The target is the nucleoside diphosphate kinase regulator from Polyangia.

Target sequence: MSSPPIVVSVEDRDRLSRLIEQTATAIAESLEVELDRARVLPSHDVPPNVVVMNSDIEYEDTTTGQRRRVRLVYPSDANTTDGRISVLAPLGCALLGLQVGHEIDWRMPGGVRRLRVLGVTPPARKED

Starting antibody Fv, numbered sequentially along each chain: VH: EVQLVQSGAEVKKPGSSVKVSCKASGYNVLTHGINWVRQAPGQGLEWMGEILLLYGIPFYAQKFQGRVTITADKSTSTAYMELSSLRSEDTAVYYCARGSRKGKGQYRLDYWGQGTTVTVSS VL: DIQMTQSPSSLSASVGDRVTITCRISENIKRRLAWYQQKPGKAPKLLIYAADKLEDGVPSRFSGSGSGTDFTLTISSLQPEDFATYYCQHSYYFPLTFGQGTKLEIK

The predicted pose of the binder on its target:
Amino acid sequence: MSSPPIVVSVEDRDRLSRLIEQTATAIAESLEVELDRARVLPSHDVPPNVVVMNSDIEYEDTTTGQRRRVRLVYPSDANTTDGRISVLAPLGCALLGLQVGHEIDWRMPGGVRRLRVLGVTPPARKED
Amino acid sequence: EVQLVQSGAEVKKPGSSVKVSCKASGYNVLTHGINWVRQAPGQGLEWMGEILLLYGIPFYAQKFQGRVTITADKSTSTAYMELSSLRSEDTAVYYCARGSRKGKGQYRLDYWGQGTTVTVSS
Amino acid sequence: DIQMTQSPSSLSASVGDRVTITCRISENIKRRLAWYQQKPGKAPKLLIYAADKLEDGVPSRFSGSGSGTDFTLTISSLQPEDFATYYCQHSYYFPLTFGQGTKLEIK
């Protein structure tokens, strides 16, 4: 019926759930649908090639062949000029919980897009 | 009392732009998305996009990407929708509406502005 | 995008009639559906959310039912103020879409 369940850490699931509960927006509803079907793992069990919050991602839009690099962040840290994409945006929601080499069809404005994760760099949590 | 008060009617020439405001009050305006919905004469409702005032990050229906800009001013609790390169088919009533959520799966547009008529004429 | 089709597109009815309007959806949206009423020259007004939950202040003659792909709005005993256009709307995932509307007219 739809794409395979995404993988998320318990920590990310919990923080994302609080974000969704505190924000009444249409994109948050889409994120909630994905989290409800997610495979939730203890944080130490999440493979390093899984897109987690604050990771750096290289991905390909297989429809256009375009490759991009972004960082997946919480909304307060978003800055598209610097490549920091909010999880409460269509692209951020689509990337969360994917693994390197996996593809997902994601419903976006203007049609369905196929995205492929090419690389993930785990978060560099130096300062807040 | 929850209120969404929109700016007044506008008459515009093709090729110009229009900016409609929506001032929200009577609730915690930062945590509820302001949605923009338009309705051409005799037609149904068409969702355009949304912004959450807390973060100021808009997103748009693809049909309007590149022509619409949705912004917010947290200090005045006001959202704005600007539509550029106007054409006659952009003649419509433009509404803002509050997104609200009581619990899981209960998102809806519970309060609407009075609407702003935009007429694009030659 | 999720397609939403309302039936009928219009209907005529008399005060006191029981009226049923349906909304069919191209995908399973669980129960993430709302119904709105709109009178000429006015903004839409929320009636039902989450398929069957009545918004505060809405008369109990309005009810909603269904899940998945088939949803129904029912008015149990039509009143003069109920002549309007009715829209369904999903909130399953981005973008939000509305049905095309059902115009309810006085007979």

All structures and outcomes here are computed predictions, not laboratory measurements.

## Heavy-chain 107

Heavy-chain Tyr107 rests against target Ala24, Thr25, Ala26 and Glu29. What does p.Tyr107Phe do?

Prediction: The variant is a comparable predicted binder, so the starting design remains the reference, the best so far. Phe107 keeps these contacts except Ala24, and heavy-chain Arg101 gains a hydrogen bond to the target's Thr23 backbone. The hydroxyl appears dispensable.

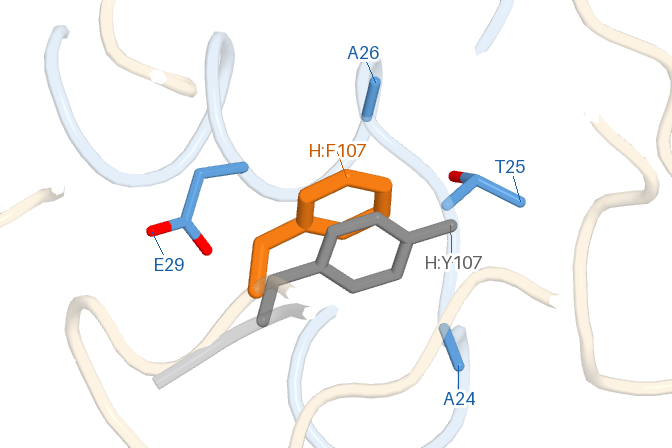
Heavy-chain p.Tyr107Phe, old side chain gray and new orange, with target Ala24, Thr25, Ala26 and Glu29 in blue. The close-ups each come from a single predicted structure, whose polar contacts are dashed; the description keeps to bonds found in a majority of the models.

## Heavy-chain 52, light-chain 96

Heavy-chain Leu52 touches target Thr23 and Thr25, and light-chain Leu96 touches target Ala26. How does p.Leu52Val + p.Leu96Phe fare?

Prediction: It is a much poorer predicted binder. No reliable pose emerges, and neither mutation can be blamed individually.

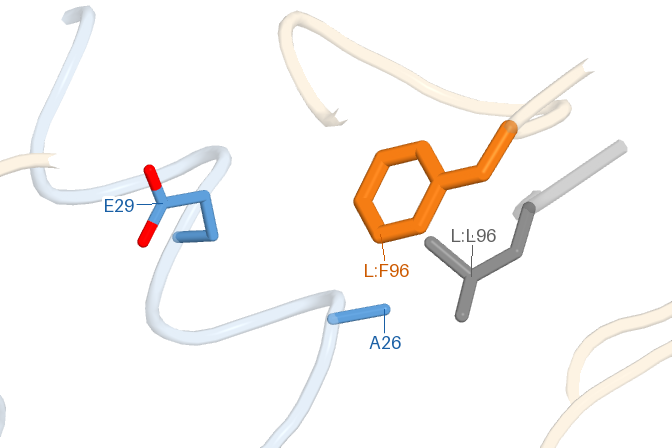
Light-chain p.Leu96Phe with target Ala26 and Glu29.

## Heavy-chain 52, light-chain 32

Heavy-chain Leu52 meets target Thr23 and Thr25, while light-chain Arg32 forms salt bridges with target Glu29 and Glu32 and touches Val33. What follows from p.Leu52Asp + p.Arg32His?

Prediction: The pair makes a far poorer predicted binder, with uncertain placement. Lost positive charge, lost nonpolar packing or both could be responsible.

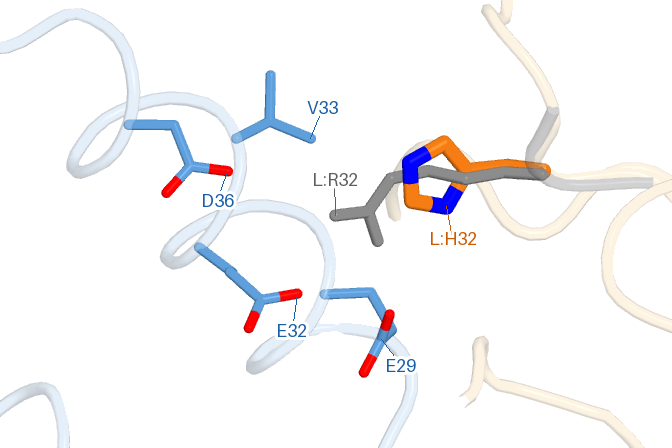
Light-chain p.Arg32His overlaid on the reference pose, with target Glu29, Glu32, Val33 and Asp36.

## Heavy-chain 101

Heavy-chain Arg101 lies against target Ala24 and forms salt bridges with Glu29 and Glu32. What happens with p.Arg101Ile?

Prediction: This is a much poorer predicted binder, lacking a dependable pose. The likely reason is that isoleucine cannot pair with the target's glutamates.

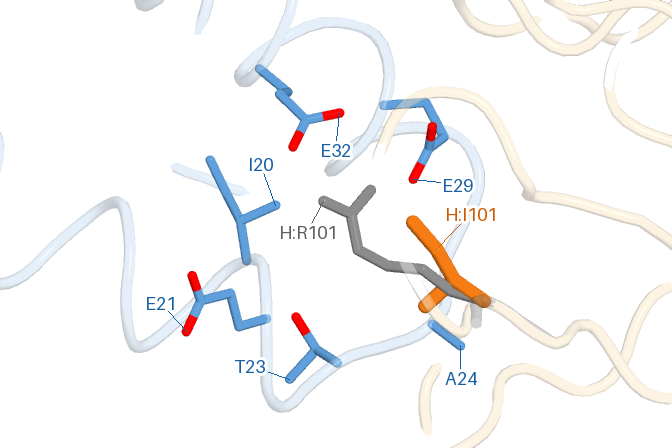
Heavy-chain p.Arg101Ile overlaid on the reference pose, with target residues including Ala24, Glu29 and Glu32.

## Heavy-chain 52, light-chain 93

Heavy-chain Leu52 contacts target Thr23 and Thr25, and light-chain Tyr93 leans on target Ser30. How does p.Leu52Ile + p.Tyr93Lys compare?

Prediction: A far better predicted binder results and becomes the reference. Ile52 keeps both threonine contacts, while Lys93 only grazes Ser30. Isoleucine's branching might fit better, but the contacts do not explain the gain, and neither mutation earns sole credit.

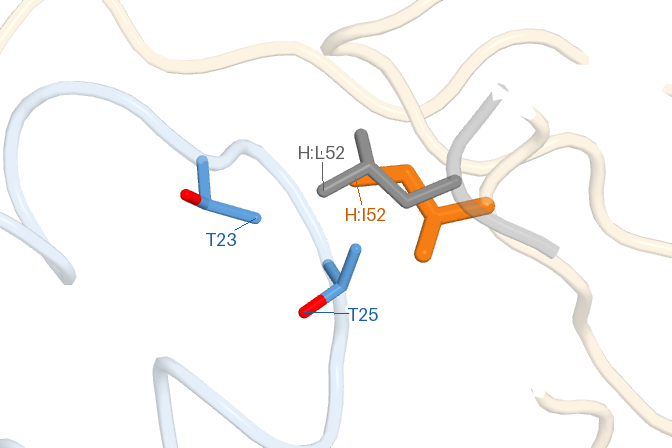
Heavy-chain p.Leu52Ile with target Thr23 and Thr25.

## Heavy-chain 33, light-chain 91

Heavy-chain Gly33 hydrogen-bonds to target Ala24, backbone to backbone, and light-chain Ser91 brushes target Glu29. What comes of p.Gly33Ala + p.Ser91Leu?

Prediction: The variant is a much poorer predicted binder and cannot be placed reliably. An added methyl may obstruct the close backbone approach, or leucine may crowd its neighbours.

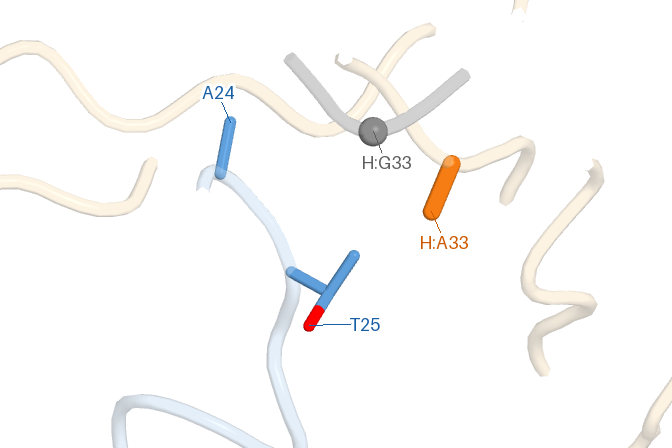
Heavy-chain p.Gly33Ala with target Ala24 and Thr25.

## Light-chain 91

Light-chain Ser91 scarcely reaches target Glu29. What is the effect of p.Ser91Thr?

Prediction: It gives a similar predicted binder, and the reference stands. Thr91 stays at the margin of Glu29, while heavy-chain Gln62 trades packing against target Arg107 for a hydrogen bond. Another small hydroxyl side chain seems acceptable here.

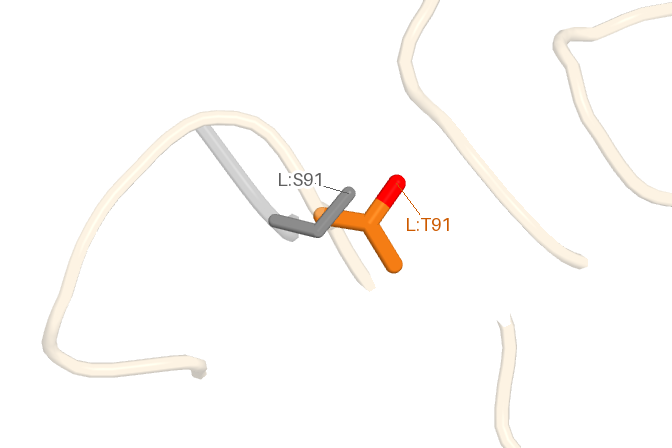
Light-chain p.Ser91Thr, with no target residue near enough to draw.

## Heavy-chain 100, light-chain 94

Heavy-chain Ser100 grazes target Ala24, and the backbone of light-chain Phe94 hydrogen-bonds to target Ser30. What does p.Ser100Lys + p.Phe94Thr yield?

Prediction: The combination is a poorer predicted binder. Lys100 hardly meets Ala24, and Thr94 keeps the Ser30 bond while adding contact with target Ala26. Heavy-chain Glu50 gains a hydrogen bond to the target's Ile27 backbone. These contacts leave the decline unexplained.

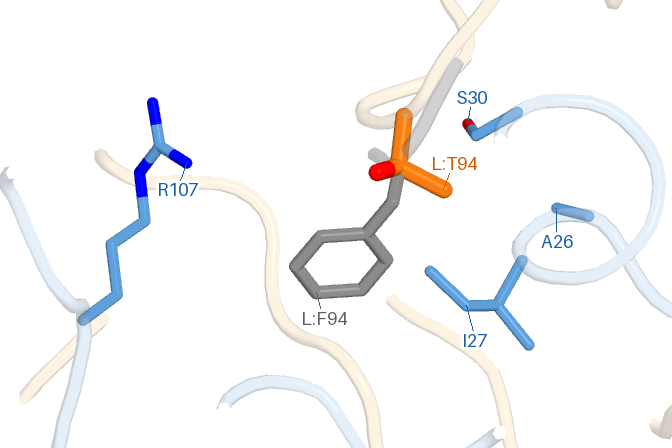
Light-chain p.Phe94Thr with target Ala26, Ile27, Ser30 and Arg107.

## Heavy-chain 100

Heavy-chain Ser100 has only glancing contact with target Ala24. How does p.Ser100Thr fare?

Prediction: It makes a poorer predicted binder. Thr100 touches Ala24 just as lightly, and heavy-chain Gln65 loses contact with target Pro109. Extra bulk may disturb the shape of the binder's CDR-H3 loop.

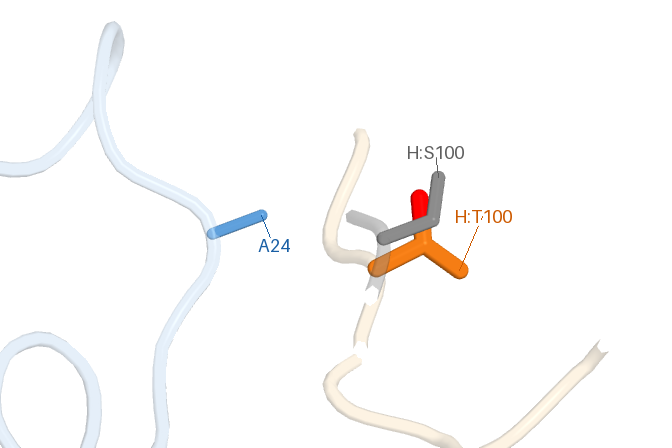
Heavy-chain p.Ser100Thr with target Ala24.

## Light-chain 94

Light-chain Phe94 hydrogen-bonds through its backbone to target Ser30. What does p.Phe94Thr do alone?

Prediction: This variant is a better predicted binder and becomes the reference. Thr94 keeps the bond and settles against target Ala26 and Ile27. In the heavy chain, Glu50 gains a hydrogen bond to the target's Ile27 backbone, Ile57 reaches target Leu88, and Tyr107 leaves target Ala26. A smaller side chain may let the target helix seat more closely. The earlier pair's decline now points to heavy-chain p.Ser100Lys.

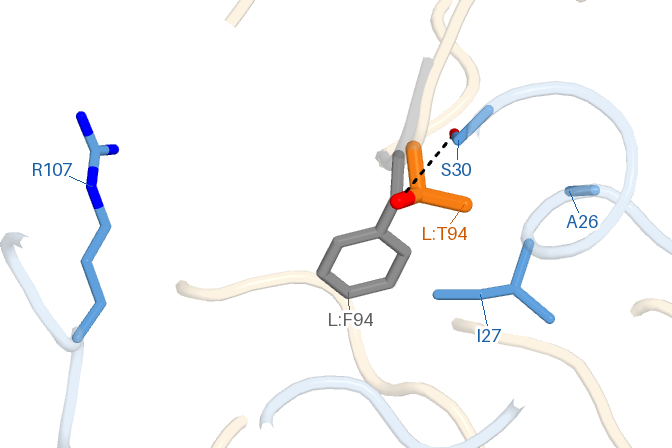
Light-chain p.Phe94Thr with target Ala26, Ile27, Ser30 and Arg107.

## Light-chain 91 again

Light-chain Ser91 lightly brushes target Glu29. What happens with p.Ser91Arg?

Prediction: A far poorer predicted binder emerges. Arg91 hardly touches Glu29 and forms no salt bridge, although heavy-chain Tyr107 regains target Ala26 and hydrogen-bonds to its backbone. The contacts offer no clear cause, but position 91 may lack room for a long side chain.

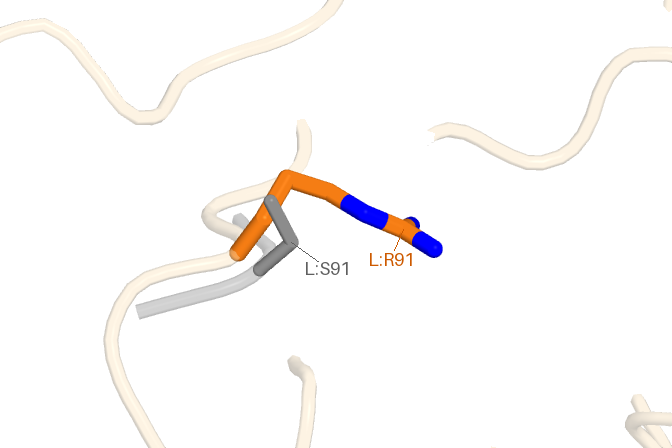
Light-chain p.Ser91Arg, with no target residue near enough to draw.

## Heavy-chain 107 again

Heavy-chain Tyr107 now lies across target Ala24, Thr25 and Glu29. How does p.Tyr107Val compare?

Prediction: It is a much poorer predicted binder, with no trustworthy pose. Since phenylalanine is tolerated in the starting design, a broad aromatic ring probably supplies packing that valine cannot.

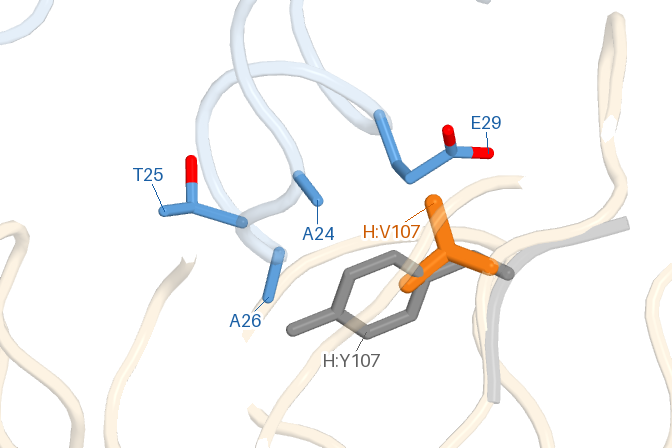
Heavy-chain p.Tyr107Val with target Ala24, Thr25, Ala26 and Glu29.

## Heavy-chain 52 and 108

Heavy-chain Ile52 touches target Thr23 and Thr25, whereas heavy-chain Arg108 has no lasting target contact. What follows from p.Ile52Asp + p.Arg108Tyr?

Prediction: Together they give a far poorer predicted binder. Asp52 only skims Thr25, and Tyr108 finds no consistent target partner. Heavy-chain Gln65 and Tyr107 gain contacts with target Met108 and Ala26, respectively. Lost nonpolar packing at 52 is a plausible cause, though the other mutation may contribute.

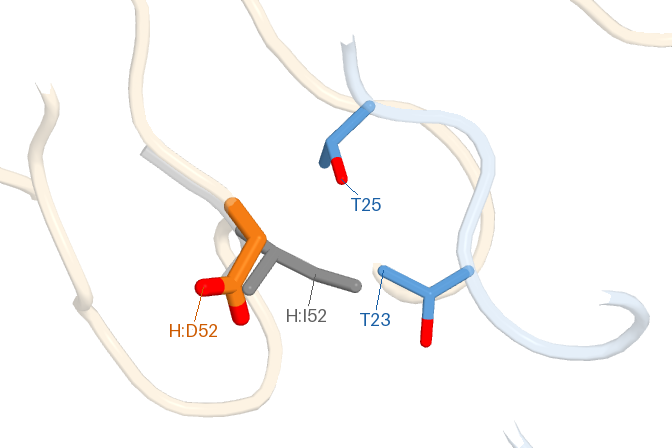
Heavy-chain p.Ile52Asp with target Thr23 and Thr25.

## Heavy-chain 101 again

Heavy-chain Arg101 touches target Ala24 and pairs with Glu29 and Glu32. What does p.Arg101Lys yield?

Prediction: The result is a roughly equivalent predicted binder, and the reference keeps arginine. Lys101 retains Ala24 and the Glu29 salt bridge, but not the Glu32 bridge. It also touches target Glu21 and hydrogen-bonds to the backbones of Ile20 and Thr23. Its conserved charge and new contacts probably offset the loss.

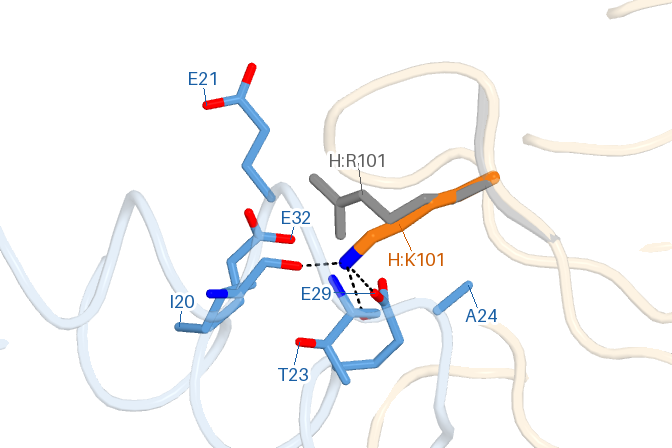
Heavy-chain p.Arg101Lys with target Ile20, Glu21, Thr23, Ala24, Glu29 and Glu32.

## Light-chain 96

Light-chain Leu96 sits against target Ala26. What is the effect of p.Leu96Trp?

Prediction: The variant is a poorer predicted binder. Trp96 reaches target Glu29 as well as Ala26, and the heavy-chain Gly105 backbone gains a hydrogen bond to target Glu32. However, heavy-chain Ile52, Ile57 and Tyr107 lose target Thr23, Leu88 and Ala24, respectively. The bulky ring may nudge the target out of position.

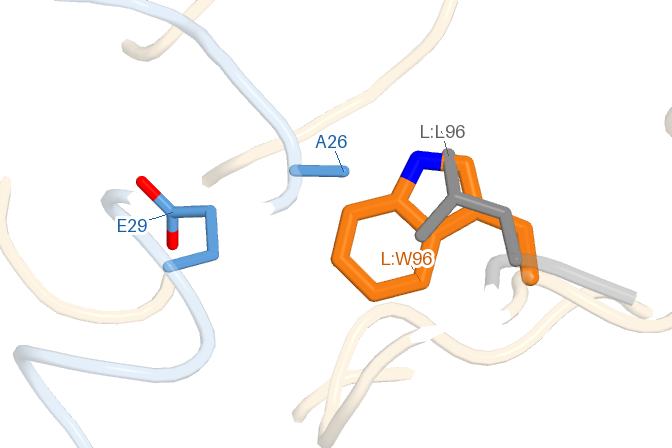
Light-chain p.Leu96Trp with target Ala26 and Glu29.

## Which design leads overall?

The design carrying heavy-chain p.Leu52Ile and light-chain p.Tyr93Lys + p.Phe94Thr leads. It is a far better predicted binder than the start, with a confidently modelled interface.

Final sequence: VH: EVQLVQSGAEVKKPGSSVKVSCKASGYNVLTHGINWVRQAPGQGLEWMGEIILLYGIPFYAQKFQGRVTITADKSTSTAYMELSSLRSEDTAVYYCARGSRKGKGQYRLDYWGQGTTVTVSS VL: DIQMTQSPSSLSASVGDRVTITCRISENIKRRLAWYQQKPGKAPKLLIYAADKLEDGVPSRFSGSGSGTDFTLTISSLQPEDFATYYCQHSYKTPLTFGQGTKLEIK

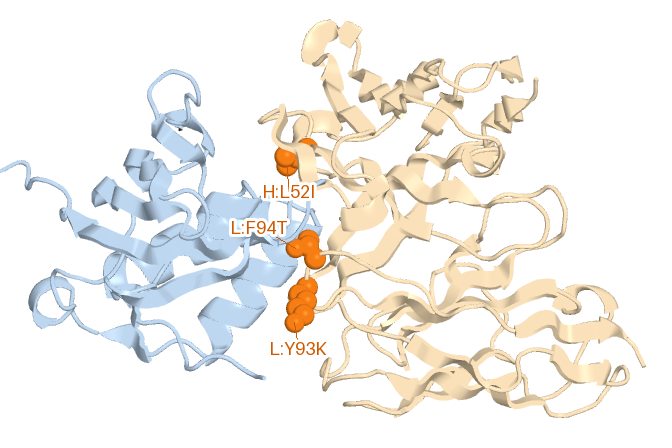
The final complex, target pale blue and binder pale orange, with side chains that differ from the start as orange spheres.

## What does this target want?

The predictions favor positive charges facing the target's acidic helix: heavy-chain Arg101 (or lysine) and light-chain Arg32 near Glu29 and Glu32, and heavy-chain Lys104, never varied, near Asp36.

Along target Thr23 to Ala26, they favor an aromatic ring at heavy-chain 107 and backbone hydrogen bonds from heavy-chain Thr31 and Gly33, with heavy-chain Glu50 also bonding to the target's backbone. Isoleucine appears to suit heavy-chain 52, though that position never changes alone. Beside target Ala26, light-chain 94 does better with threonine than phenylalanine, and light-chain 96 with leucine than tryptophan.

They argue against removing the charge at heavy-chain 101 or the ring at 107, enlarging heavy-chain Ser100, placing long side chains at light-chain 91 and, less certainly, putting aspartate at heavy-chain 52. Even residues that hardly reach the target can matter, and added contacts need not make a better predicted binder.